# An antibody interface with MbtB, swap by swap

The target is phenyloxazoline synthase MbtB from Actinomycetes, possibly a single domain of it: MDKSPNPTEQDLRETLAPLLGIDPAEIDPDANLVVLGLSSLEIMRLISRWRKSGVPAQFDALVAAPTLNGWIAHFAAVTGAPAVESGTGR

The starting antibody Fv, with heavy (H:) and light (L:) chains each numbered sequentially: VH: QVQLVQSGAEVKKPGASVKVSCKASGYTFTDYLMHWVRQAPGQGLEWVGWIDPDDGLFFYAQKFRGRVTMTRDTSISTAYMELSRLRSDDTAVYYCARELEPYAFNNPGYWGRGTLVTVSS VL: QAVLTQPPSVSGAPGQRVTISCTGSSSNIGANRPVHWYQQLPGTAPKLLIYGNNKRPSGVPDRFSGSKSGTSASLAITGLQAEDEADYYCQSLDSNLEALVFGGGTQLTVL

The two are predicted to dock like this:
Amino acid sequence: MDKSPNPTEQDLRETLAPLLGIDPAEIDPDANLVVLGLSSLEIMRLISRWRKSGVPAQFDALVAAPTLNGWIAHFAAVTGAPAVESGTGR
Amino acid sequence: QVQLVQSGAEVKKPGASVKVSCKASGYTFTDYLMHWVRQAPGQGLEWVGWIDPDDGLFFYAQKFRGRVTMTRDTSISTAYMELSRLRSDDTAVYYCARELEPYAFNNPGYWGRGTLVTVSS
Amino acid sequence: QAVLTQPPSVSGAPGQRVTISCTGSSSNIGANRPVHWYQQLPGTAPKLLIYGNNKRPSGVPDRFSGSKSGTSASLAITGLQAEDEADYYCQSLDSNLEALVFGGGTQLTVL
Repeated sequence: MDKSPNPTEQDLRETLAPLLGIDPAEIDPDANLVVLGLSSLEIMRLISRWRKSGVPAQFDALVAAPTLNGWIAHFAAVTGAPAVESGTGR
Repeated sequence: QVQLVQSGAEVKKPGASVKVSCKASGYTFTDYLMHWVRQAPGQGLEWVGWIDPDDGLFFYAQKFRGRVTMTRDTSISTAYMELSRLRSDDTAVYYCARELEPYAFNNPGYWGRGTLVTVSS
Repeated sequence: QAVLTQPPSVSGAPGQRVTISCTGSSSNIGANRPVHWYQQLPGTAPKLLIYGNNKRPSGVPDRFSGSKSGTSASLAITGLQAEDEADYYCQSLDSNLEALVFGGGTQLTVL
């Protein structure tokens, strides 16, 4: 793949909206997703998906800036980074 | 066809550890999360955690953190759950269960037959 | 006790309709988390019966149906048959416990 498979803002909205119980369009891009009800279990499940698609997302970074904008910035920063080693988890 | 074959029954004393295995066949082992769920005799189901066989990523229920370890060996398509410092209330049937779909959230779909672990003094 | 509350038992005659309730809270079913249902025949492993509130896996007859409303879910079984005698569990995800959570189970007796 010569282009990163990073989730777009719309991809994130469509993924997160069912988990948060709101419409995709209604997620404020700077709203704190954890305050909105996203659990660590769900974040780790999403990391599992993203790693399988070649996006080596990291839990600590996602919870440090837990917003659509913060996550998009994180994906851009880790695109092309080596895959995270096995055995990480909570 | 999806098949999950678990190791045989175990009898343990309090304070010991147990390691249960779950050999998968009929699908690509690394594509799906593997859940572990237990059922004490005459009781309901209790979720222990999951492992992603692809890279070993895991998530444990808070009750088991510090005592449970989930691992896998992708060369033989086998998941493992180890529970340490066993107590009598750890007596249960332990199931492995593959998540139904790679994109579905947290729905164990295909279950092994279970492994009875008995903890008695 | 169990995070999701189910009646301990229900019964019905062959051919009748029964329902099994599953009551949760705002941290699980009420937070739009999907509900799944499992059938456990005596001495066997659980089998997925309904997923995503109302979807049936291949091989599950359409006399089994699920629904969700508010903080509760329901499993309906129509045309009740003797082989439906089993324990039934609902399951969802709880945000506060950060865990998959099951109901306490309902024993269905076919009379």

All structures and binding outcomes here are computed predictions, not measurements.

## CDR-H2 and the CDR3 loops

Could swapping H:Phe58 to Thr and L:Glu98 to Asp strengthen the starting design's binding?

Result: No, predicted binding drops. L:Glu98 hydrogen-bonds to the target's Ser40, backbone included, while H:Phe58 only grazes Met44. The shorter Asp may not reach as well, but this candidate has no reliable modelled pose, and neither swap can be singled out.

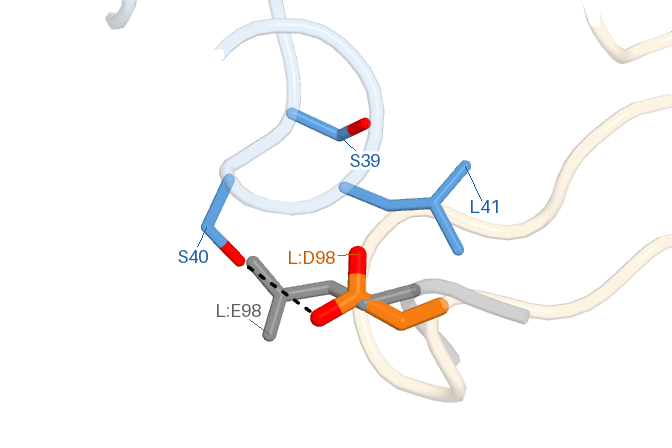
L:Glu98 to Asp beside Ser39, Ser40 and Leu41, with the old side chain gray, the new one orange and target residues blue. Each close-up shows one of several predicted models, with close polar atoms joined by dashes; the text follows the consensus of the predictions, so the two can differ.

Is H:Phe58 to His with H:Glu99 to Tyr a gain, a loss or neutral?

Result: A large predicted loss. H:Glu99 forms a salt bridge with target Arg45, which neutral Tyr cannot keep. That may matter more than H:Phe58's faint contact with Met44, though the candidate's placement is uncertain.

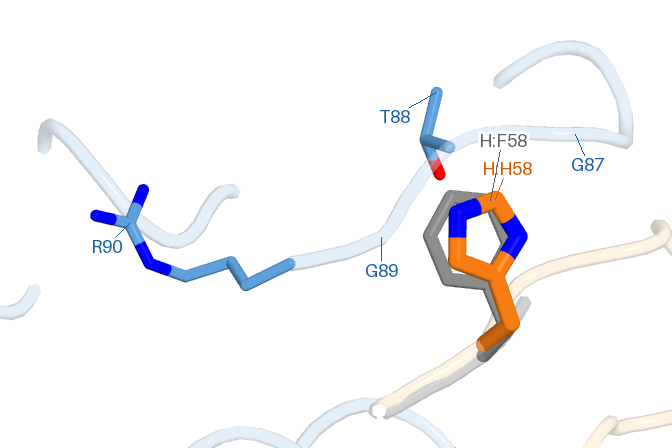
H:Phe58 to His, overlaid on the starting pose near target Gly87 through Arg90.

With L:Leu93 to Asp, does binding tighten or loosen?

Result: It tightens greatly in the prediction, making this the current lead. Leu rests against target Leu41 and Glu42, whereas Asp puts a negative charge near the equally negative Glu42. L:Glu98 gains some packing against Ser40, but like charges normally repel, and these contacts do not explain so large an improvement.

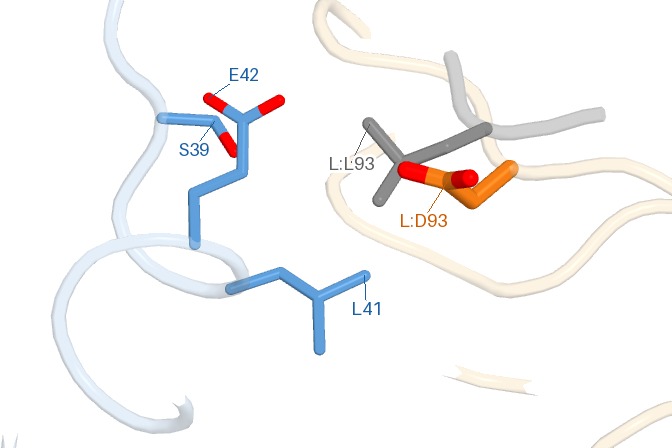
L:Leu93 to Asp beside target Ser39, Leu41 and Glu42.

## The target's helical face

Do H:Asp52 to Gln and H:Leu57 to Gln make a better binder than the current lead?

Result: No, a far poorer one is predicted. H:Asp52 hydrogen-bonds to target Ser48 and pairs with Lys52, while H:Leu57 lies against Met44, Ile47, Ser48 and Thr88. Gln offers neither Asp's charge nor Leu's greasy surface, so either swap could be responsible. No dependable pose emerges.

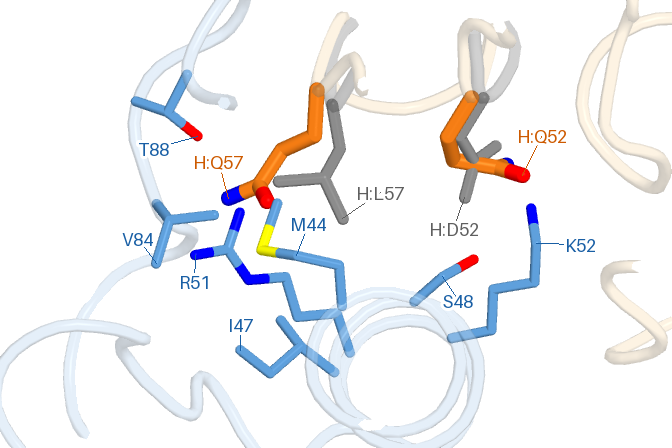
H:Asp52 to Gln and H:Leu57 to Gln, overlaid on the lead's pose near target Met44, Ile47, Ser48 and Lys52.

Could L:Arg33 to His with L:Glu98 to Gln boost binding?

Result: No, binding is expected to weaken. The salt bridge from L:Arg33 to target Glu42 disappears, and His merely brushes Gly37. L:Gln98 still touches and hydrogen-bonds to Ser40 but loses the bond to its backbone. Each swap removes a charge, and their effects cannot be separated.

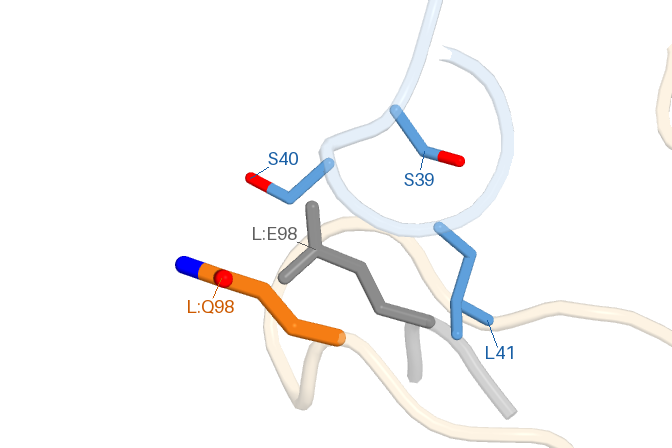
L:Glu98 to Gln beside target Ser39, Ser40 and Leu41.

Does H:Trp50 to Gln count as a gain, a loss or neutral?

Result: A large computed loss. Trp lays its broad ring against target Met44 and Arg45. The smaller, polar Gln probably cannot cover those long side chains, and the complex no longer models convincingly.

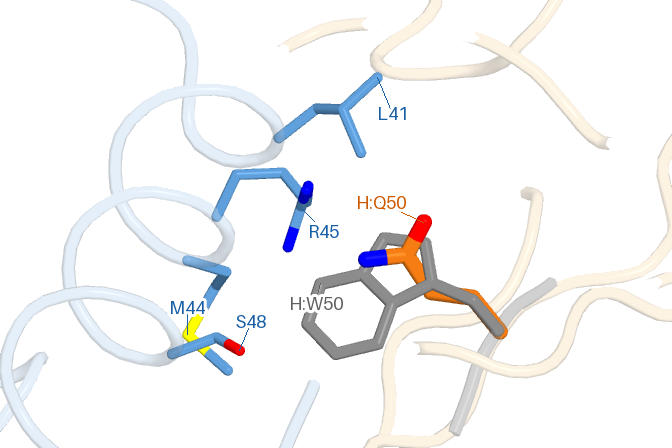
H:Trp50 to Gln, overlaid on the lead's pose near target Leu41, Met44, Arg45 and Ser48.

With H:Asn106 to Gln and L:Arg33 to Ser, is the grip tighter or looser?

Result: Tighter, as modelled, and both swaps join L:Asp93 in the current lead. H:Asn106 hardly reaches target Leu41 and Arg45, but Gln, one carbon longer, lies against Arg45 and hydrogen-bonds to Arg49. L:Ser33 gives up the Glu42 salt bridge and makes no lasting contact, while H:Leu57 loses touch with Thr88. Gln's reach is a plausible explanation, although neither swap is tested alone.

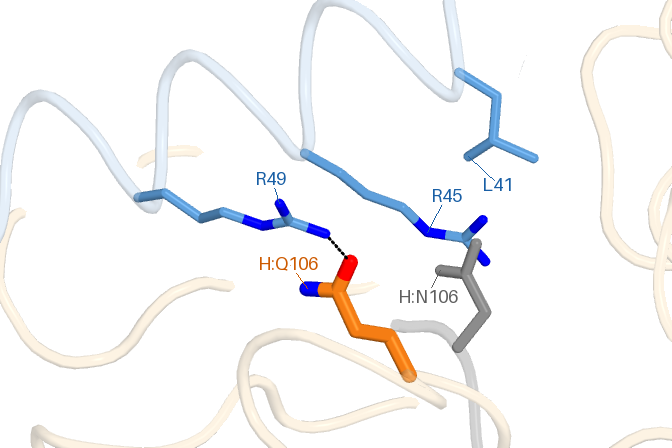
H:Asn106 to Gln beside target Leu41, Arg45 and Arg49.

## Around heavy-chain positions 57 to 59

Would H:Asp31 to Trp with H:Phe59 to His outperform the current lead?

Result: No, it is predicted to bind far less well. H:Asp31 only skims target Lys52, whereas H:Phe59 nestles against Ser40, Leu41, Met44 and Arg90. His may be too polar for that patch, or Trp too bulky for its site. Without a trustworthy pose, both remain possible.

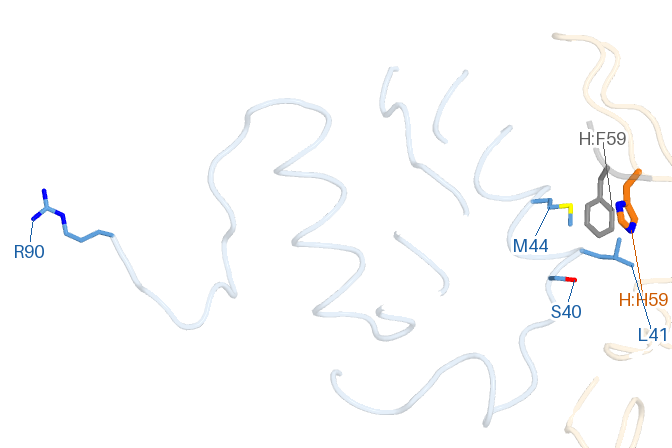
H:Phe59 to His among target Ser40, Leu41, Met44 and Arg90.

Could H:Leu57 to Trp and H:Phe59 to Met raise affinity?

Result: No, predicted affinity stays about level, so the current lead stands. H:Trp57 keeps Leu's contacts with target Met44, Ile47 and Ser48, adds Arg51, Thr88 and Gly89, and hydrogen-bonds to the Met44 backbone. H:Met59 holds Leu41 and Met44 but lets go of Ser40 and Arg90. Gains at one position may offset losses at the other.

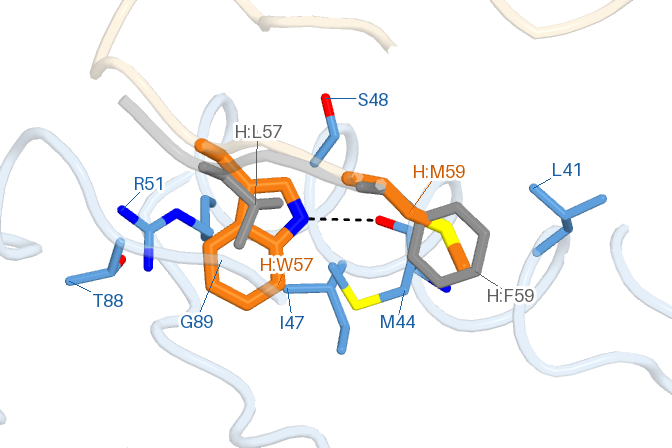
H:Leu57 to Trp and H:Phe59 to Met near target Leu41, Met44, Ile47, Arg51 and Thr88.

Where does H:Leu57 to Glu with L:Glu98 to His fall: gain, loss or neutral?

Result: A heavy loss in the prediction. Glu brings a charge to where Leu meets the target's nonpolar Met44 and Ile47, and burying a charge is generally costly. His may also disturb the hydrogen bond from L:Glu98 to Ser40. The new arrangement is too uncertain to confirm either idea.

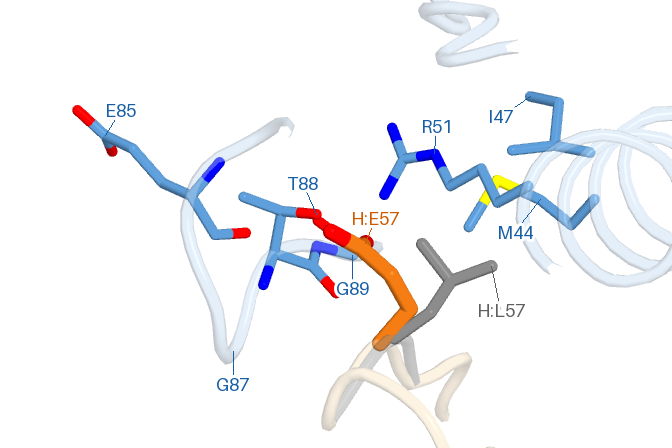
H:Leu57 to Glu, overlaid on the lead's pose near target Met44, Ile47, Arg51 and Glu85.

Do H:Leu57 to Val and H:Phe58 to Leu tighten or loosen binding?

Result: Predicted binding loosens sharply. In the current lead, H:Phe58 lies along the target's tail, Gly87 through Arg90, with backbone-to-backbone hydrogen bonds to Thr88 and Arg90. Leu may support that tail less well, and Val may fall short of Met44 and Ile47. No clear pose results, but the outcome suggests that size and shape matter alongside hydrophobicity.

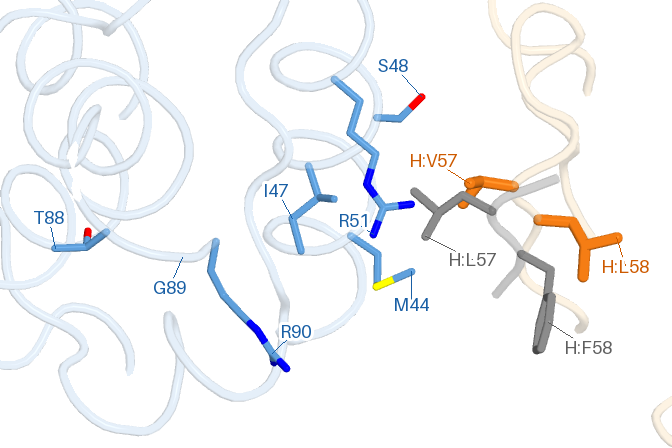
H:Leu57 to Val and H:Phe58 to Leu near target Met44, Ile47, Thr88 and Arg90.

## The target's arginines and C-terminal tail

Is the L:Asp93 to Tyr candidate a better binder than the current lead?

Result: No, it is computed to be much poorer. In this lead, L:Asp93 touches target Leu41 and forms a salt bridge with Arg45. Tyr removes the charge and adds a large ring, and the antibody cannot be placed with confidence. Since Leu also trails Asp, the position seems to prefer something small and acidic.

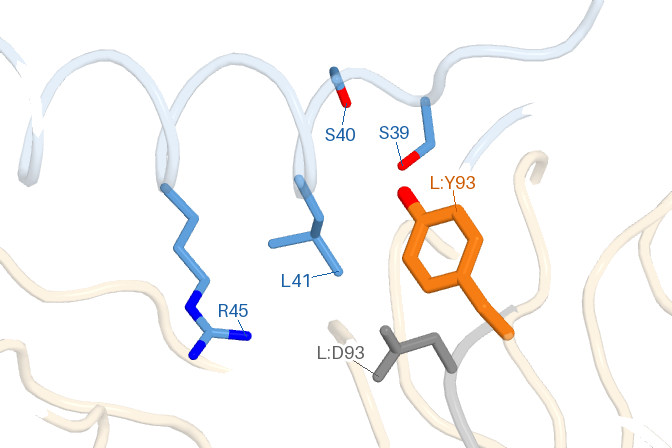
L:Asp93 to Tyr beside target Ser39, Ser40, Leu41 and Arg45.

Could H:Asp55 to Ile improve binding?

Result: No, modelled binding falls steeply. Asp forms a salt bridge with target Arg51, and its backbone hydrogen-bonds to Ser86 and Gly87. Ile only leans on Arg51 and Lys52. Elsewhere, H:Phe58 loses its backbone bond to Thr88, and Arg45 trades its bridge with L:Asp93 for one with H:Glu99, plus contact with H:Leu33. The acid appears to help secure both helix and tail.

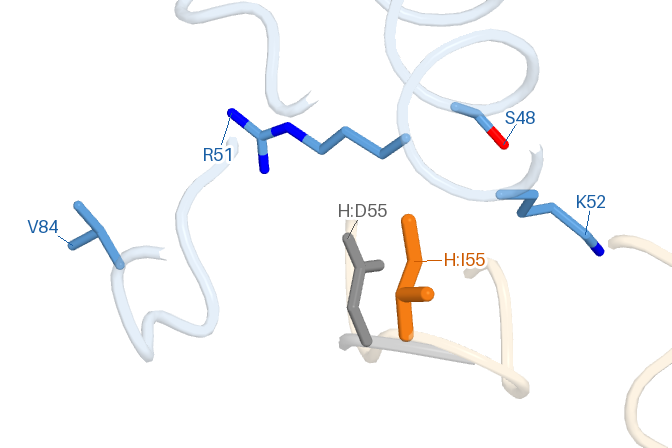
H:Asp55 to Ile beside target Ser48, Arg51, Lys52 and Val84.

Is H:Phe58 to Thr, on its own, a gain, a loss or neutral?

Result: A large predicted loss. Phe's packing and backbone bonds along the target's tail give way to a glancing contact with Met44. The pose shifts, costing H:Asp55 its bond to Gly87, H:Leu57 its contact with Ile47, and H:Phe59 its contact with Arg90. Thr has the same backbone groups, so the ring probably helps position the tail for pairing.

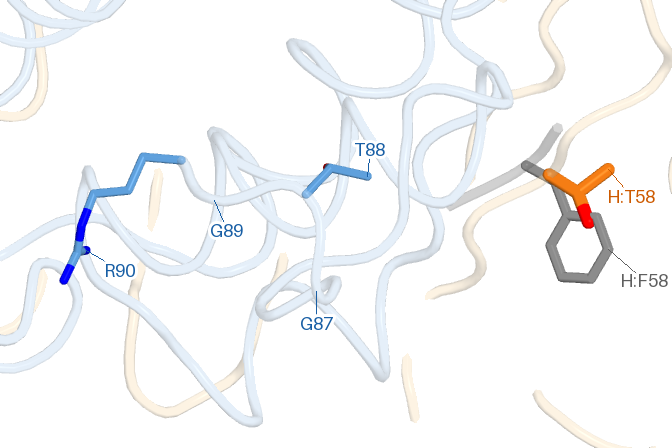
H:Phe58 to Thr beside target Gly87 through Arg90.

With H:Phe58 to Thr and L:Asp93 to Leu, is binding tighter or looser?

Result: Far looser, according to the prediction. This candidate removes the ring that lines the target's tail and the acid that pairs with Arg45, leaving no well-defined pose. That fits the single-swap comparisons at both positions.

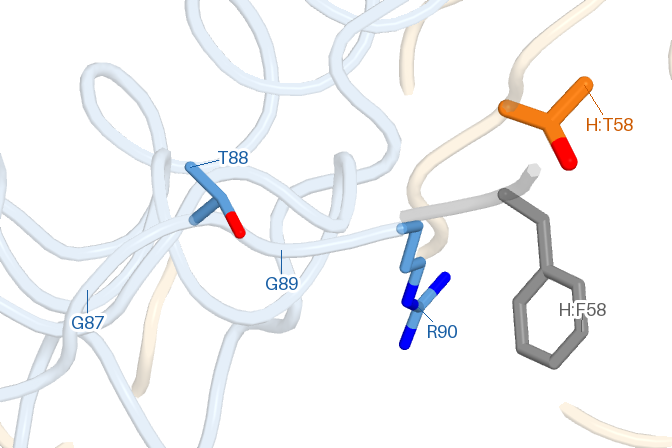
H:Phe58 to Thr with target Gly87, Thr88, Gly89 and Arg90.

Does combining H:Trp50 to Gln with H:Phe58 to Thr beat the current lead?

Result: No, much weaker binding is expected. One lost ring covers target Met44 and Arg45, and the other supports the tail. Each swap is costly alone, and together they yield no reliable picture of the complex.

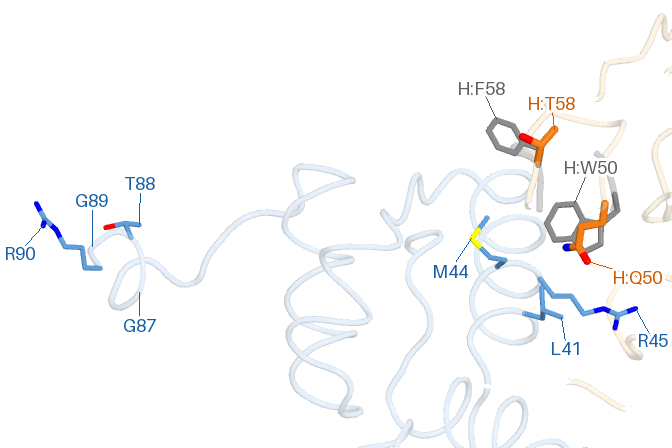
H:Trp50 to Gln and H:Phe58 to Thr near target Met44, Arg45 and Gly87 through Arg90.

## The whole interface

The best design overall carries L:Leu93 to Asp, H:Asn106 to Gln and L:Arg33 to Ser. It has a confidently modelled interface and is predicted to bind far better than the start.

Its sequence: VH: QVQLVQSGAEVKKPGASVKVSCKASGYTFTDYLMHWVRQAPGQGLEWVGWIDPDDGLFFYAQKFRGRVTMTRDTSISTAYMELSRLRSDDTAVYYCARELEPYAFQNPGYWGRGTLVTVSS VL: QAVLTQPPSVSGAPGQRVTISCTGSSSNIGANSPVHWYQQLPGTAPKLLIYGNNKRPSGVPDRFSGSKSGTSASLAITGLQAEDEADYYCQSDDSNLEALVFGGGTQLTVL

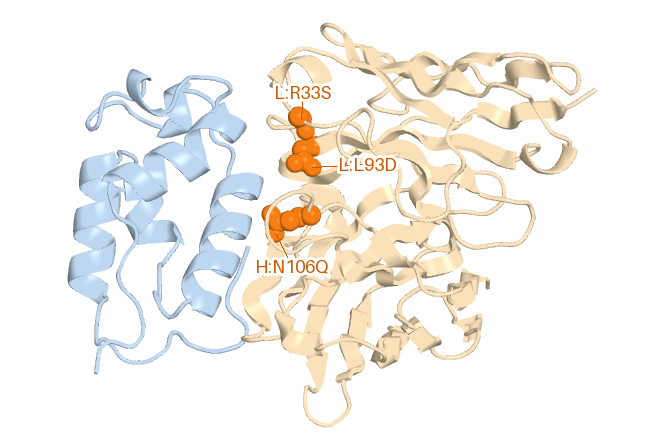
The final complex, with the target pale blue, the binder pale orange and side chains that differ from the start as orange spheres.

The predictions favor acids facing the target's basic helical residues: L:Asp93 at Arg45, H:Asp55 at Arg51 and, with less direct support, H:Asp52 at Lys52. They also favor substantial hydrophobic side chains around Met44, most clearly H:Trp50. Its neighbors H:Leu57 and H:Phe59 can become Trp and Met together with little predicted change.

Along the target's tail, the preferred partner is H:Phe58, combining an aromatic ring with backbone pairing. Long polar side chains appear to suit H:106, where Gln reaches Arg49, and L:98, where Glu bonds to Ser40, though that evidence comes from paired swaps. The salt bridge from L:Arg33 seems dispensable alongside H:Gln106.

The predictions argue against hydrophobic replacements for L:Asp93 or H:Asp55, smaller polar replacements for H:Trp50 or H:Phe58 and, more tentatively, a short or polar side chain at H:57.